# A nanobody against an ABC transporter substrate-binding protein: mutation notebook

The binder covered a mostly greasy patch on its target, formed by a helix and the loops beside it. Leucine, alanine and tryptophan side chains made up much of this surface, with a few charged residues among them. The target was an ABC transporter substrate-binding protein from Gammaproteobacteria, possibly a single domain of it. Such proteins capture a ligand and hand it to a transporter in the membrane.

The binder was a nanobody, a single antibody domain that reaches its target mainly through three loops, CDR1, CDR2 and CDR3. Numbering is sequential along each chain shown. Structures and binding changes alike came from a computational model judging predicted interfaces; nothing was measured.

Target sequence: DAGQRLSTRFREGMRRLAERYRRDKPLKVFYQVWDRPLYTIGGRQVISDALRVCGAENLFGDLPQPAPQVSVEAVLARDPAVIVAGSHAQLELWRQWPALAATRRGQLYRIEDKNLERPSFAMLAATEKLCRSLAGAR

Starting binder: EVQLQESGGGLVQAGGSLRLSCAASGSISRYLLLGWYRQAPGKQREVVAVILRTGKELYVDSVKGRFTISRDNAKNTVYLQMNSLKPEDTAVYYCNVLSAANLSSPEWGKGTLVTVSS

Co-folded model of the target and the binder:
Amino acid sequence: DAGQRLSTRFREGMRRLAERYRRDKPLKVFYQVWDRPLYTIGGRQVISDALRVCGAENLFGDLPQPAPQVSVEAVLARDPAVIVAGSHAQLELWRQWPALAATRRGQLYRIEDKNLERPSFAMLAATEKLCRSLAGAR
Amino acid sequence: EVQLQESGGGLVQAGGSLRLSCAASGSISRYLLLGWYRQAPGKQREVVAVILRTGKELYVDSVKGRFTISRDNAKNTVYLQMNSLKPEDTAVYYCNVLSAANLSSPEWGKGTLVTVSS
């Protein structure tokens, strides 16, 4: 069954990425969907699974909504190691906080890839790209 | 829902010091973040300092080394010690708190005016 073989290769690919990018301490990542208002992804969103595969965790993985609104203060309170957004303009807000871990370490990354939003063969490639983008972060 | 009341503002000469207090109507020990912001005439409100529940303190560059944020959980009060004041520190100072129950919006105080004369 071609469908089962494709699903098996997808799951095996994700497993190999998780092994390659495993971390003793998960990298705390704020995934910024929009800036005004400030939106992020919740724990059930498939991007959270991609982050986990890359040795990271969704900063707001405890929220059940797909795209919850959060405040700047909530992000500061959780002190992410990495902030990801779709544009450099969306990242500028965080530069005013030099003591924030992500800012201090220069770990503000522009990443936009719609293939992270649903499981597919394209998502495997997109997840690997995400993992490579995060690999140097601490 | 908490009520916040700032005090300690006033007129001070450049180089001087002031200590701002923010008294909360209830326990502050559970808030994720306590903060001080300021708004100068004709400008947008800007962050000054925050203290996290973990005790970590974050400051904007313009006040680092001069201002210290602190808290007294027993008195339900957050403080801002402001030293080496400059005229550009003139603003209305507001405190805020962030609850885990509402991650989208902090609660704000009414503000206290600080004027630093040259």

In the starting model, binder Leu33 (CDR1), Leu52 and Leu58 (CDR2) and Leu98 (CDR3) lay against the target helix around Glu73, Leu76 and Ala77. Binder Val47 and Val50 touched target Trp97, and binder Lys56 paired with target Asp79. Binder Leu103 reached target Phe60 and Leu63. Each mutant below was compared with the incumbent, the best design up to that point.

## Leucine 58 to glutamate

Leucine 58 to glutamate rendered the binder far less potent at binding the target, by prediction. In the incumbent, this CDR2 leucine packed against target Leu76, Trp97 and Ala99. The model could not place the glutamate mutant reliably, so its contacts are unknown. A likely reason is that a negative charge suits this greasy pocket poorly. The starting design remained the incumbent.

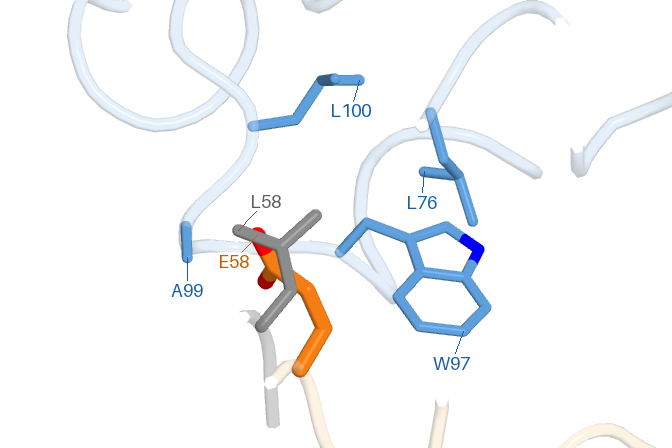
Leucine 58 to glutamate beside target Leu76, Trp97, Ala99 and Leu100, with the old side chain gray, the new one orange and the target's residues blue. The close-ups each come from a single predicted structure, whose polar contacts are dashed; only those that persist from model to model count as bonds in the text.

## Leucine 98 to phenylalanine

Leucine 98 to phenylalanine: a much worse binder, as modelled. Leu98, in CDR3, had rested on target Glu73 and Ala74. No trustworthy placement emerged for the phenylalanine, so the contacts cannot say what failed. The larger, rigid ring may simply have been too bulky here. Leucine was kept.

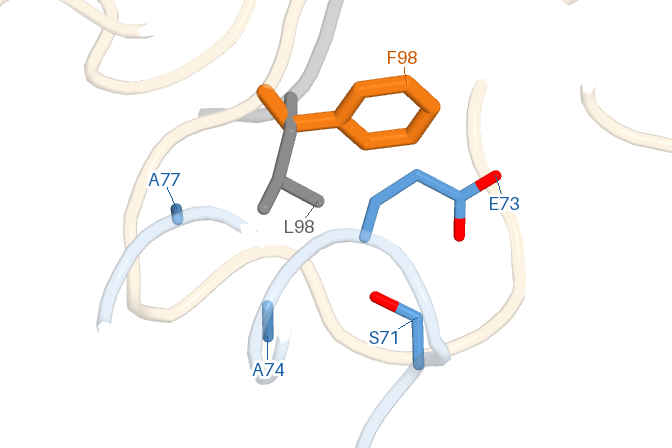
Leucine 98 to phenylalanine, with target Ser71, Glu73, Ala74 and Ala77.

## Leucine 33 to asparagine

Leucine 33 to asparagine, against this target: unfavorable, the model predicted. The CDR1 leucine had packed on target Glu73, Leu76 and Ala77. Asparagine gave up that packing for a side-chain hydrogen bond to the backbone of Glu73. The single polar contact probably did not repay the lost greasy one. The incumbent stood.

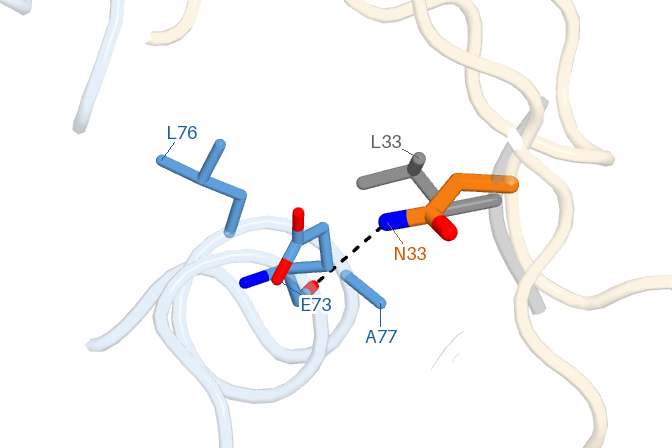
Leucine 33 to asparagine, with target Glu73, Leu76 and Ala77.

## Valine 50 to leucine

The model suggested that valine 50 to leucine left affinity for the target about where it was. Both side chains, in CDR2, packed on target Trp97. Around the mutation, however, binder Leu33 and Leu58 lost contact with target Leu76, and Leu58 also let go of Ala99. The added greasy bulk may have offset those losses. Valine stayed in the incumbent.

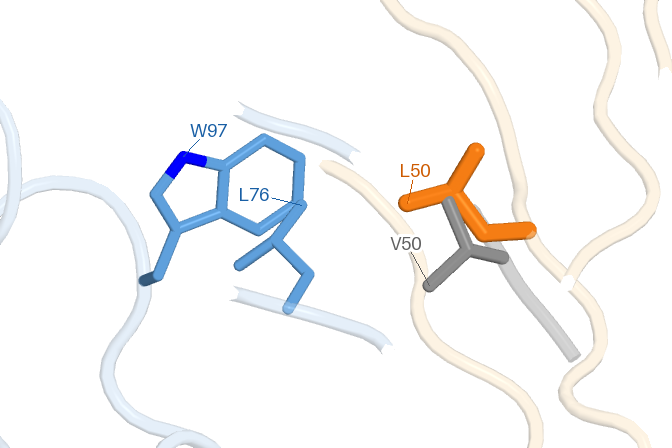
Valine 50 to leucine, with target Leu76 and Trp97.

## Asparagine 96 to arginine

When introduced into this binder, asparagine 96 to arginine was predicted to impair binding to the target. The CDR3 asparagine had made only marginal contact with target Glu73. Arginine packed on that glutamate and formed a salt bridge with it, while binder Pro106 gained contact with target Ser71. These gains should have helped, so the contacts do not explain the result. The mutation was dropped.

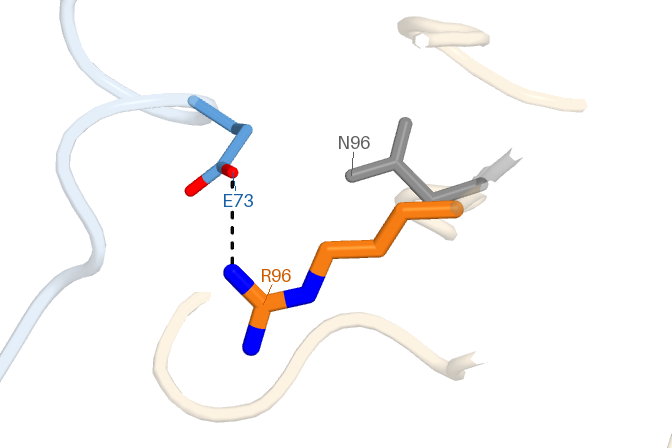
Asparagine 96 to arginine, with target Glu73.

## Leucine 32 to phenylalanine

Leucine 32 to phenylalanine rendered the binder less potent at binding the target, according to the model. This CDR1 position sat at the edge of the interface, and either side chain only grazed target Ala77. With no contact change to point to, the cause stayed open. Leucine was retained.

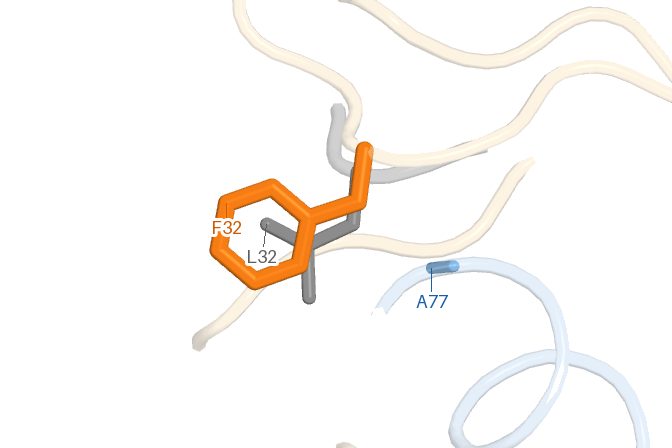
Leucine 32 to phenylalanine, with target Ala77.

## Leucine 52 to phenylalanine

Leucine 52 to phenylalanine: a far worse binder, by prediction. The CDR2 leucine had packed on target Ala77. The model did not settle on a dependable position for the phenylalanine, leaving its contacts unknown. The bulk of an aromatic ring may have been hard to accommodate beside the helix. The incumbent was unchanged.

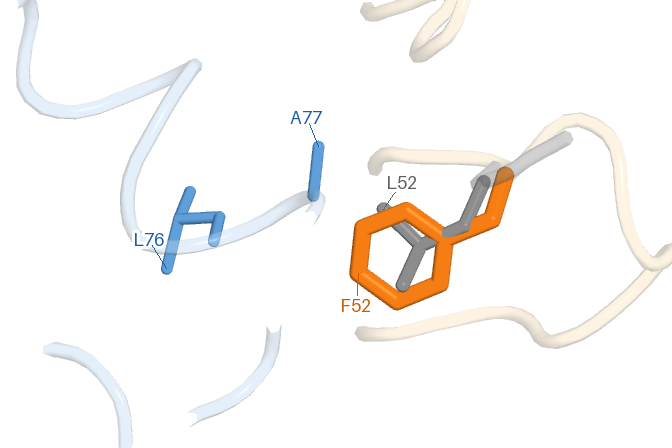
Leucine 52 to phenylalanine, with target Leu76 and Ala77.

## Leucine 58 to methionine

Leucine 58 to methionine, against this target: favorable, the model predicted. Methionine kept the leucine's packing on target Leu76, Trp97 and Ala99 and added Leu100. Nearby, binder Lys56 also came to pack on Ala99. A longer, flexible and still greasy side chain plausibly filled this pocket better. Methionine 58 was carried forward in the new incumbent.

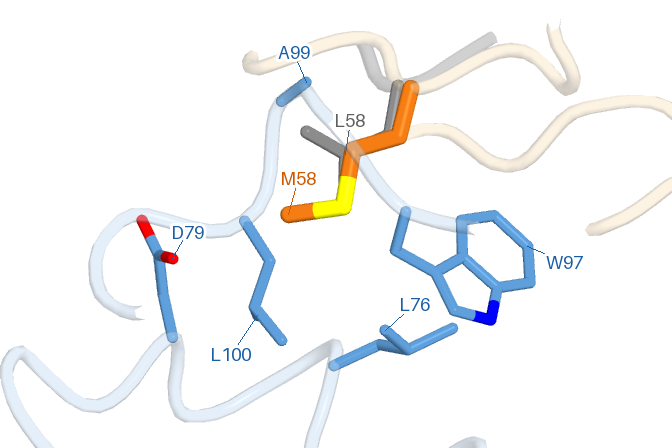
Leucine 58 to methionine, with target Leu76, Asp79, Trp97, Ala99 and Leu100.

## Leucine 33 to glutamine

The model suggested that leucine 33 to glutamine left affinity for the target much lower than before. Leu33 still packed on target Glu73, Leu76 and Ala77 in the incumbent. The glutamine could not be positioned with any certainty. As with asparagine, a polar amide probably made a poor substitute for a greasy side chain. Leucine 33 stayed.

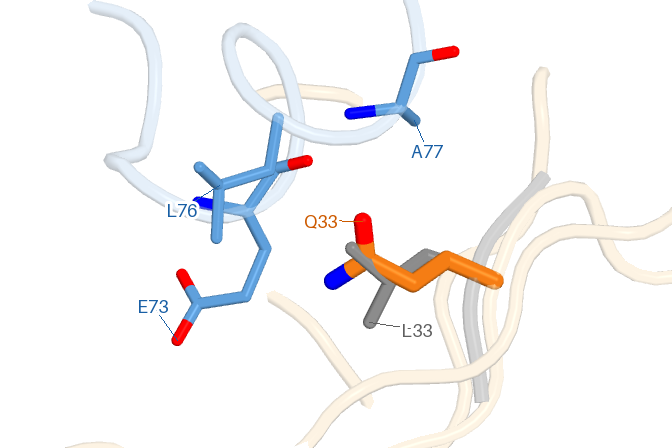
Leucine 33 to glutamine, with target Glu73, Leu76 and Ala77.

## Leucine 52 to lysine

When introduced into this binder, leucine 52 to lysine was expected to impair binding to the target. Lysine still packed on target Ala77, and its side chain added a hydrogen bond to that residue's backbone and a salt bridge with Asp79. Meanwhile, binder Lys56 lost its packing on Ala99, and binder Pro106 lost Glu73. A charge in a largely greasy spot may have cost more than its new bonds returned. Leucine 52 remained.

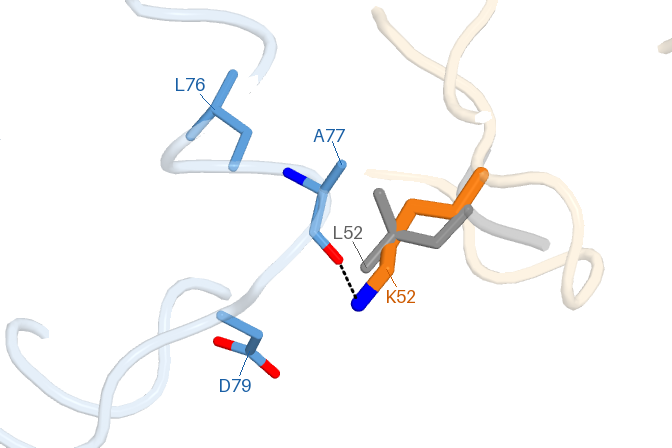
Leucine 52 to lysine, with target Leu76, Ala77 and Asp79.

## Lysine 56 to glutamate

Lysine 56 to glutamate rendered the binder less potent at binding the target, as computed. The CDR2 lysine had formed a salt bridge with target Asp79, and its side chain had also packed on Ala99 and hydrogen-bonded to that residue's backbone. Glutamate lost all of this and set a negative charge near negative Asp79. Repulsion in place of attraction was the likely reason. Lysine was kept, despite its nearness to positively charged Arg104 on the target.

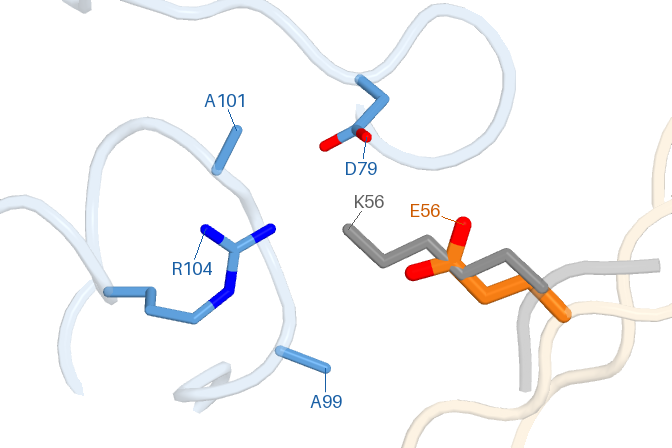
Lysine 56 to glutamate, with target Asp79, Ala99, Ala101 and Arg104.

## Leucine 52 to isoleucine

Leucine 52 to isoleucine: a better binder, by prediction. Both residues packed on target Ala77, and the mutant even lost a hydrogen bond between binder Asn96 and target Glu73. The listed contacts therefore do not account for the gain, though the spot clearly tolerated another greasy side chain of the same size. Isoleucine 52 joined methionine 58 in the new incumbent.

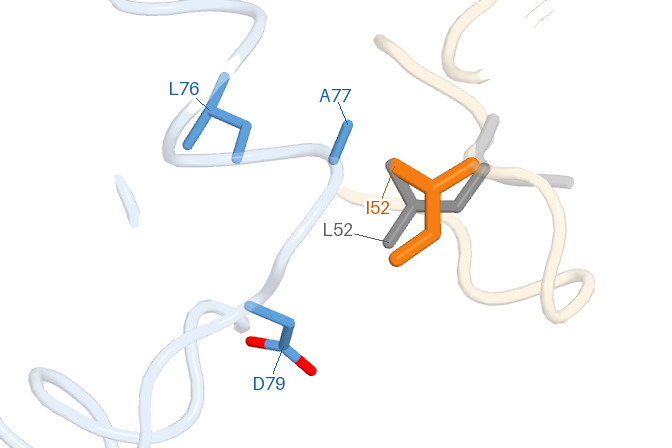
Leucine 52 to isoleucine, with target Leu76, Ala77 and Asp79.

## Leucine 32 to phenylalanine, with isoleucine 52 and methionine 58

Leucine 32 to phenylalanine, against this target: unfavorable in the model, now in the updated background. As in the earlier mutant, both side chains only skimmed target Ala77. The repeat made the prediction more consistent but no easier to explain. Leucine 32 stayed.

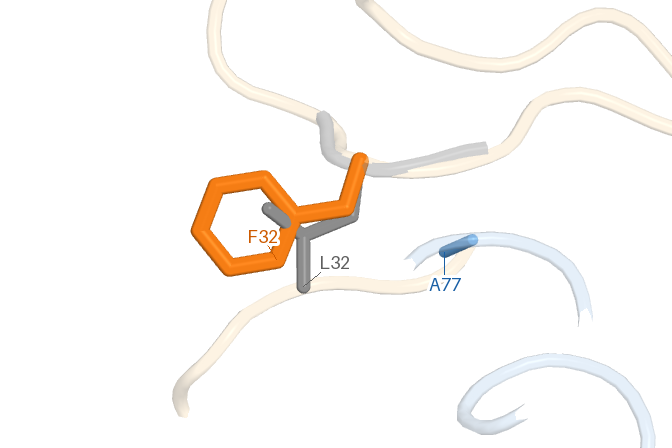
Leucine 32 to phenylalanine in the updated binder, with target Ala77.

## Methionine 58 to tyrosine with serine 104 to glutamine

The model suggested that methionine 58 to tyrosine, together with serine 104 to glutamine, left affinity for the target lower than before. Tyr58 made side-chain hydrogen bonds to target Asp79 and the backbone of Leu76, keeping its packing on Trp97, Ala99 and Leu100 but not on Leu76. In CDR3, Gln104 packed on target Gln69, just as serine had. Binder Leu33 lost Ala77 and Val50 lost Leu76. The new polar bonds may not have repaid the lost packing, but the pair could not be separated here. Neither mutation was kept.

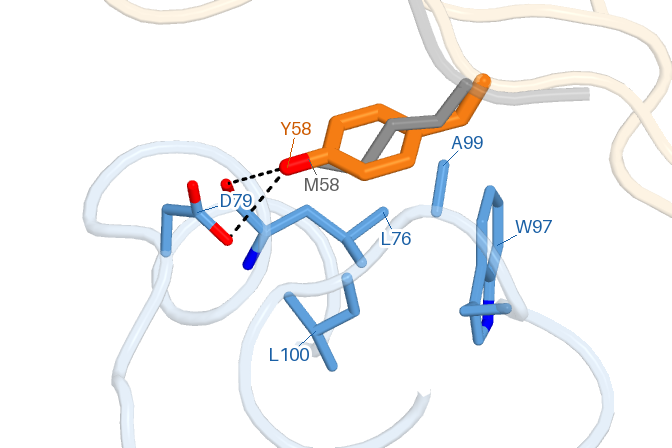
Methionine 58 to tyrosine from the double mutant, with target Leu76, Asp79, Trp97, Ala99 and Leu100.

## Serine 104 to isoleucine with proline 106 to threonine

When introduced into this binder, serine 104 to isoleucine and proline 106 to threonine together were predicted to improve binding to the target. Ile104 kept the serine's contact with target Gln69 and added Val70 and Ser71. Thr106 held no lasting contact, whereas proline had packed on Glu73. Elsewhere, binder Val47 gained Val72, Met58 gained Asp79 and Val60 gained Gln96, while Leu33 lost Leu76 and Leu103 lost Ala74. Isoleucine's greasy surface may have helped, but no mutant split the pair. Both mutations entered the new incumbent.

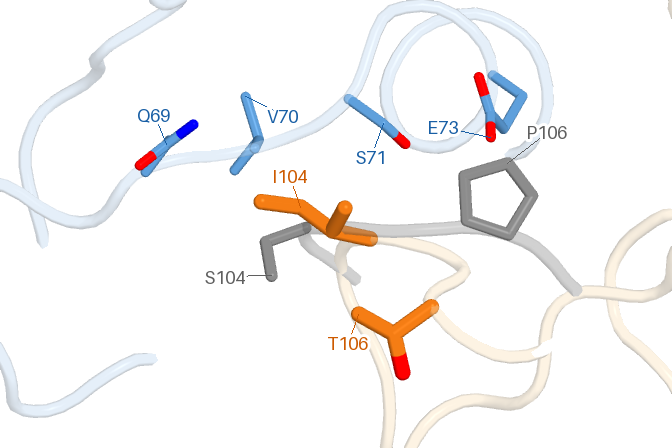
Serine 104 to isoleucine and proline 106 to threonine, with target Gln69, Val70, Ser71 and Glu73.

## Methionine 58 to tyrosine

Methionine 58 to tyrosine, now alone, rendered the binder far less potent at binding the target, the model predicted. Tyrosine's side chain hydrogen-bonded to the backbone of target Leu76 and packed on Leu76, Trp97 and Ala99, but lost Asp79 and Leu100. Binder Leu32 gained Ala77, while Leu33 lost it; Val50 lost Leu76, and Lys56 lost its hydrogen bond to Ala99. The bulkier, more polar tyrosine seemed to disturb its neighbors. Methionine stayed.

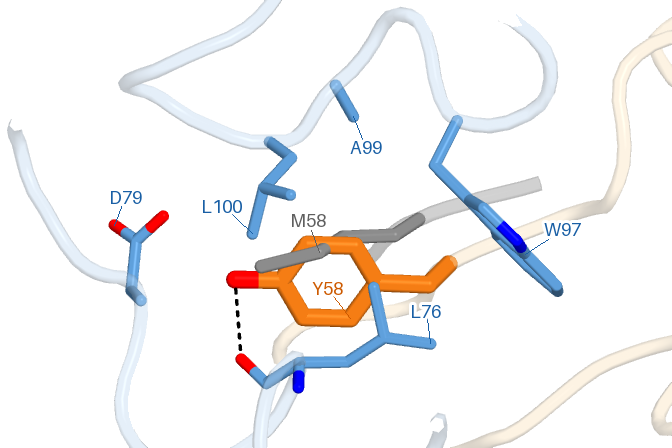
Methionine 58 to tyrosine as a single mutation, with target Leu76, Asp79, Trp97, Ala99 and Leu100.

## Methionine 58 to valine with isoleucine 104 to asparagine

Methionine 58 to valine plus isoleucine 104 to asparagine: a much worse binder, as modelled. Met58 had packed on target Leu76, Asp79, Trp97, Ala99 and Leu100, and Ile104 on Gln69, Val70 and Ser71. Neither replacement was placed dependably. A shorter side chain at 58 and a polar one at 104 could each have weakened the greasy contact, and the share of each is unknown. Both were rejected.

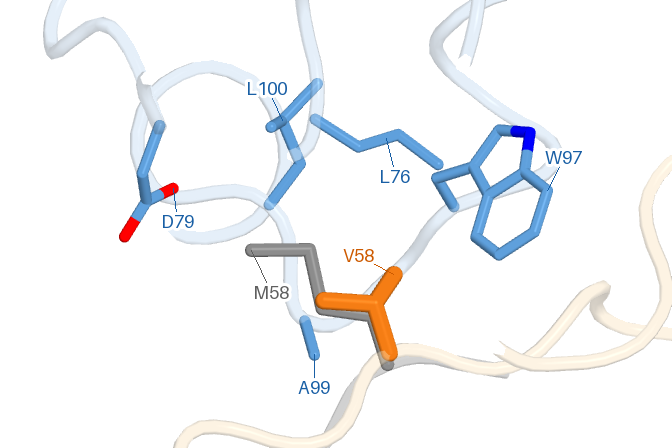
Methionine 58 to valine, laid onto the earlier design's pose, with target Leu76, Asp79, Trp97, Ala99 and Leu100.

## Serine 105 to threonine

Serine 105 to threonine, against this target: next to no effect, by prediction. The CDR3 serine had barely met target Glu73, whereas threonine formed a hydrogen bond with it. At the same time, neighboring Ile104 lost its packing on target Ser71. The gain and the loss may have canceled out. Serine remained.

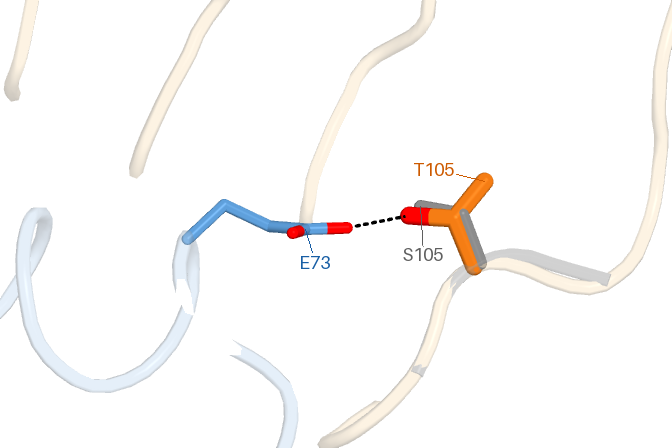
Serine 105 to threonine, with target Glu73.

## The best design

The best design was the incumbent carrying isoleucine 52, methionine 58, isoleucine 104 and threonine 106. The model predicted much stronger binding than for the starting binder, with a confidently placed interface. Whether it binds in reality is unknown.

Best binder: EVQLQESGGGLVQAGGSLRLSCAASGSISRYLLLGWYRQAPGKQREVVAVIIRTGKEMYVDSVKGRFTISRDNAKNTVYLQMNSLKPEDTAVYYCNVLSAANLISTEWGKGTLVTVSS

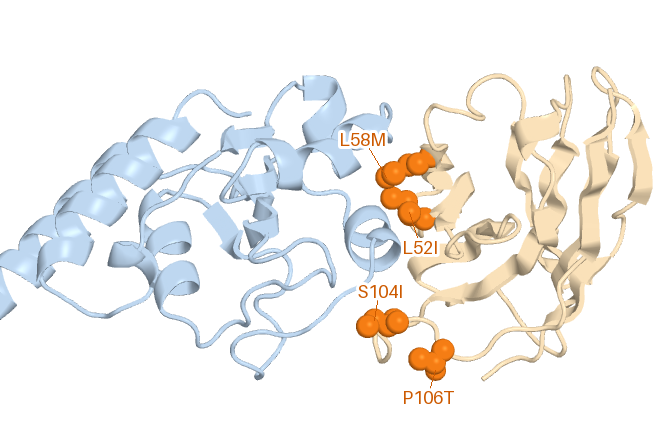
The whole final complex, with the target pale blue, the binder pale orange and the side chains that differ from the start shown as orange spheres.

## What this target wants from a binder

The predictions favor a greasy core at binder positions 33, 52, 58 and 98, with shape mattering as much as greasiness. Position 58 favored methionine over leucine, set among target Leu76, Trp97, Ala99 and Leu100. Glutamate and tyrosine did worse there; valine failed only alongside a second mutation, so its own effect is unsettled. Position 52, against target Ala77, favored isoleucine over leucine, and both over phenylalanine or lysine. Position 33 favored leucine over either polar amide, and position 98 favored leucine over phenylalanine. Position 50 accepted valine or leucine about equally.

Charge helped where it was matched: lysine at 56, facing target Asp79, was favored over glutamate. Yet a new salt bridge was no guarantee, since arginine at 96 and lysine at 52 each formed one and were still predicted to bind worse.

Along the CDR3 edge, isoleucine 104 with threonine 106 was favored as a pair, and the credit cannot be divided. Position 105 took serine or threonine with little difference. At position 32, leucine was favored over phenylalanine twice, for reasons the contacts do not show.

What to avoid, on these predictions, is a negative charge at 58 or 56, polar amides at 33, and large aromatic rings at 32, 52, 58 or 98.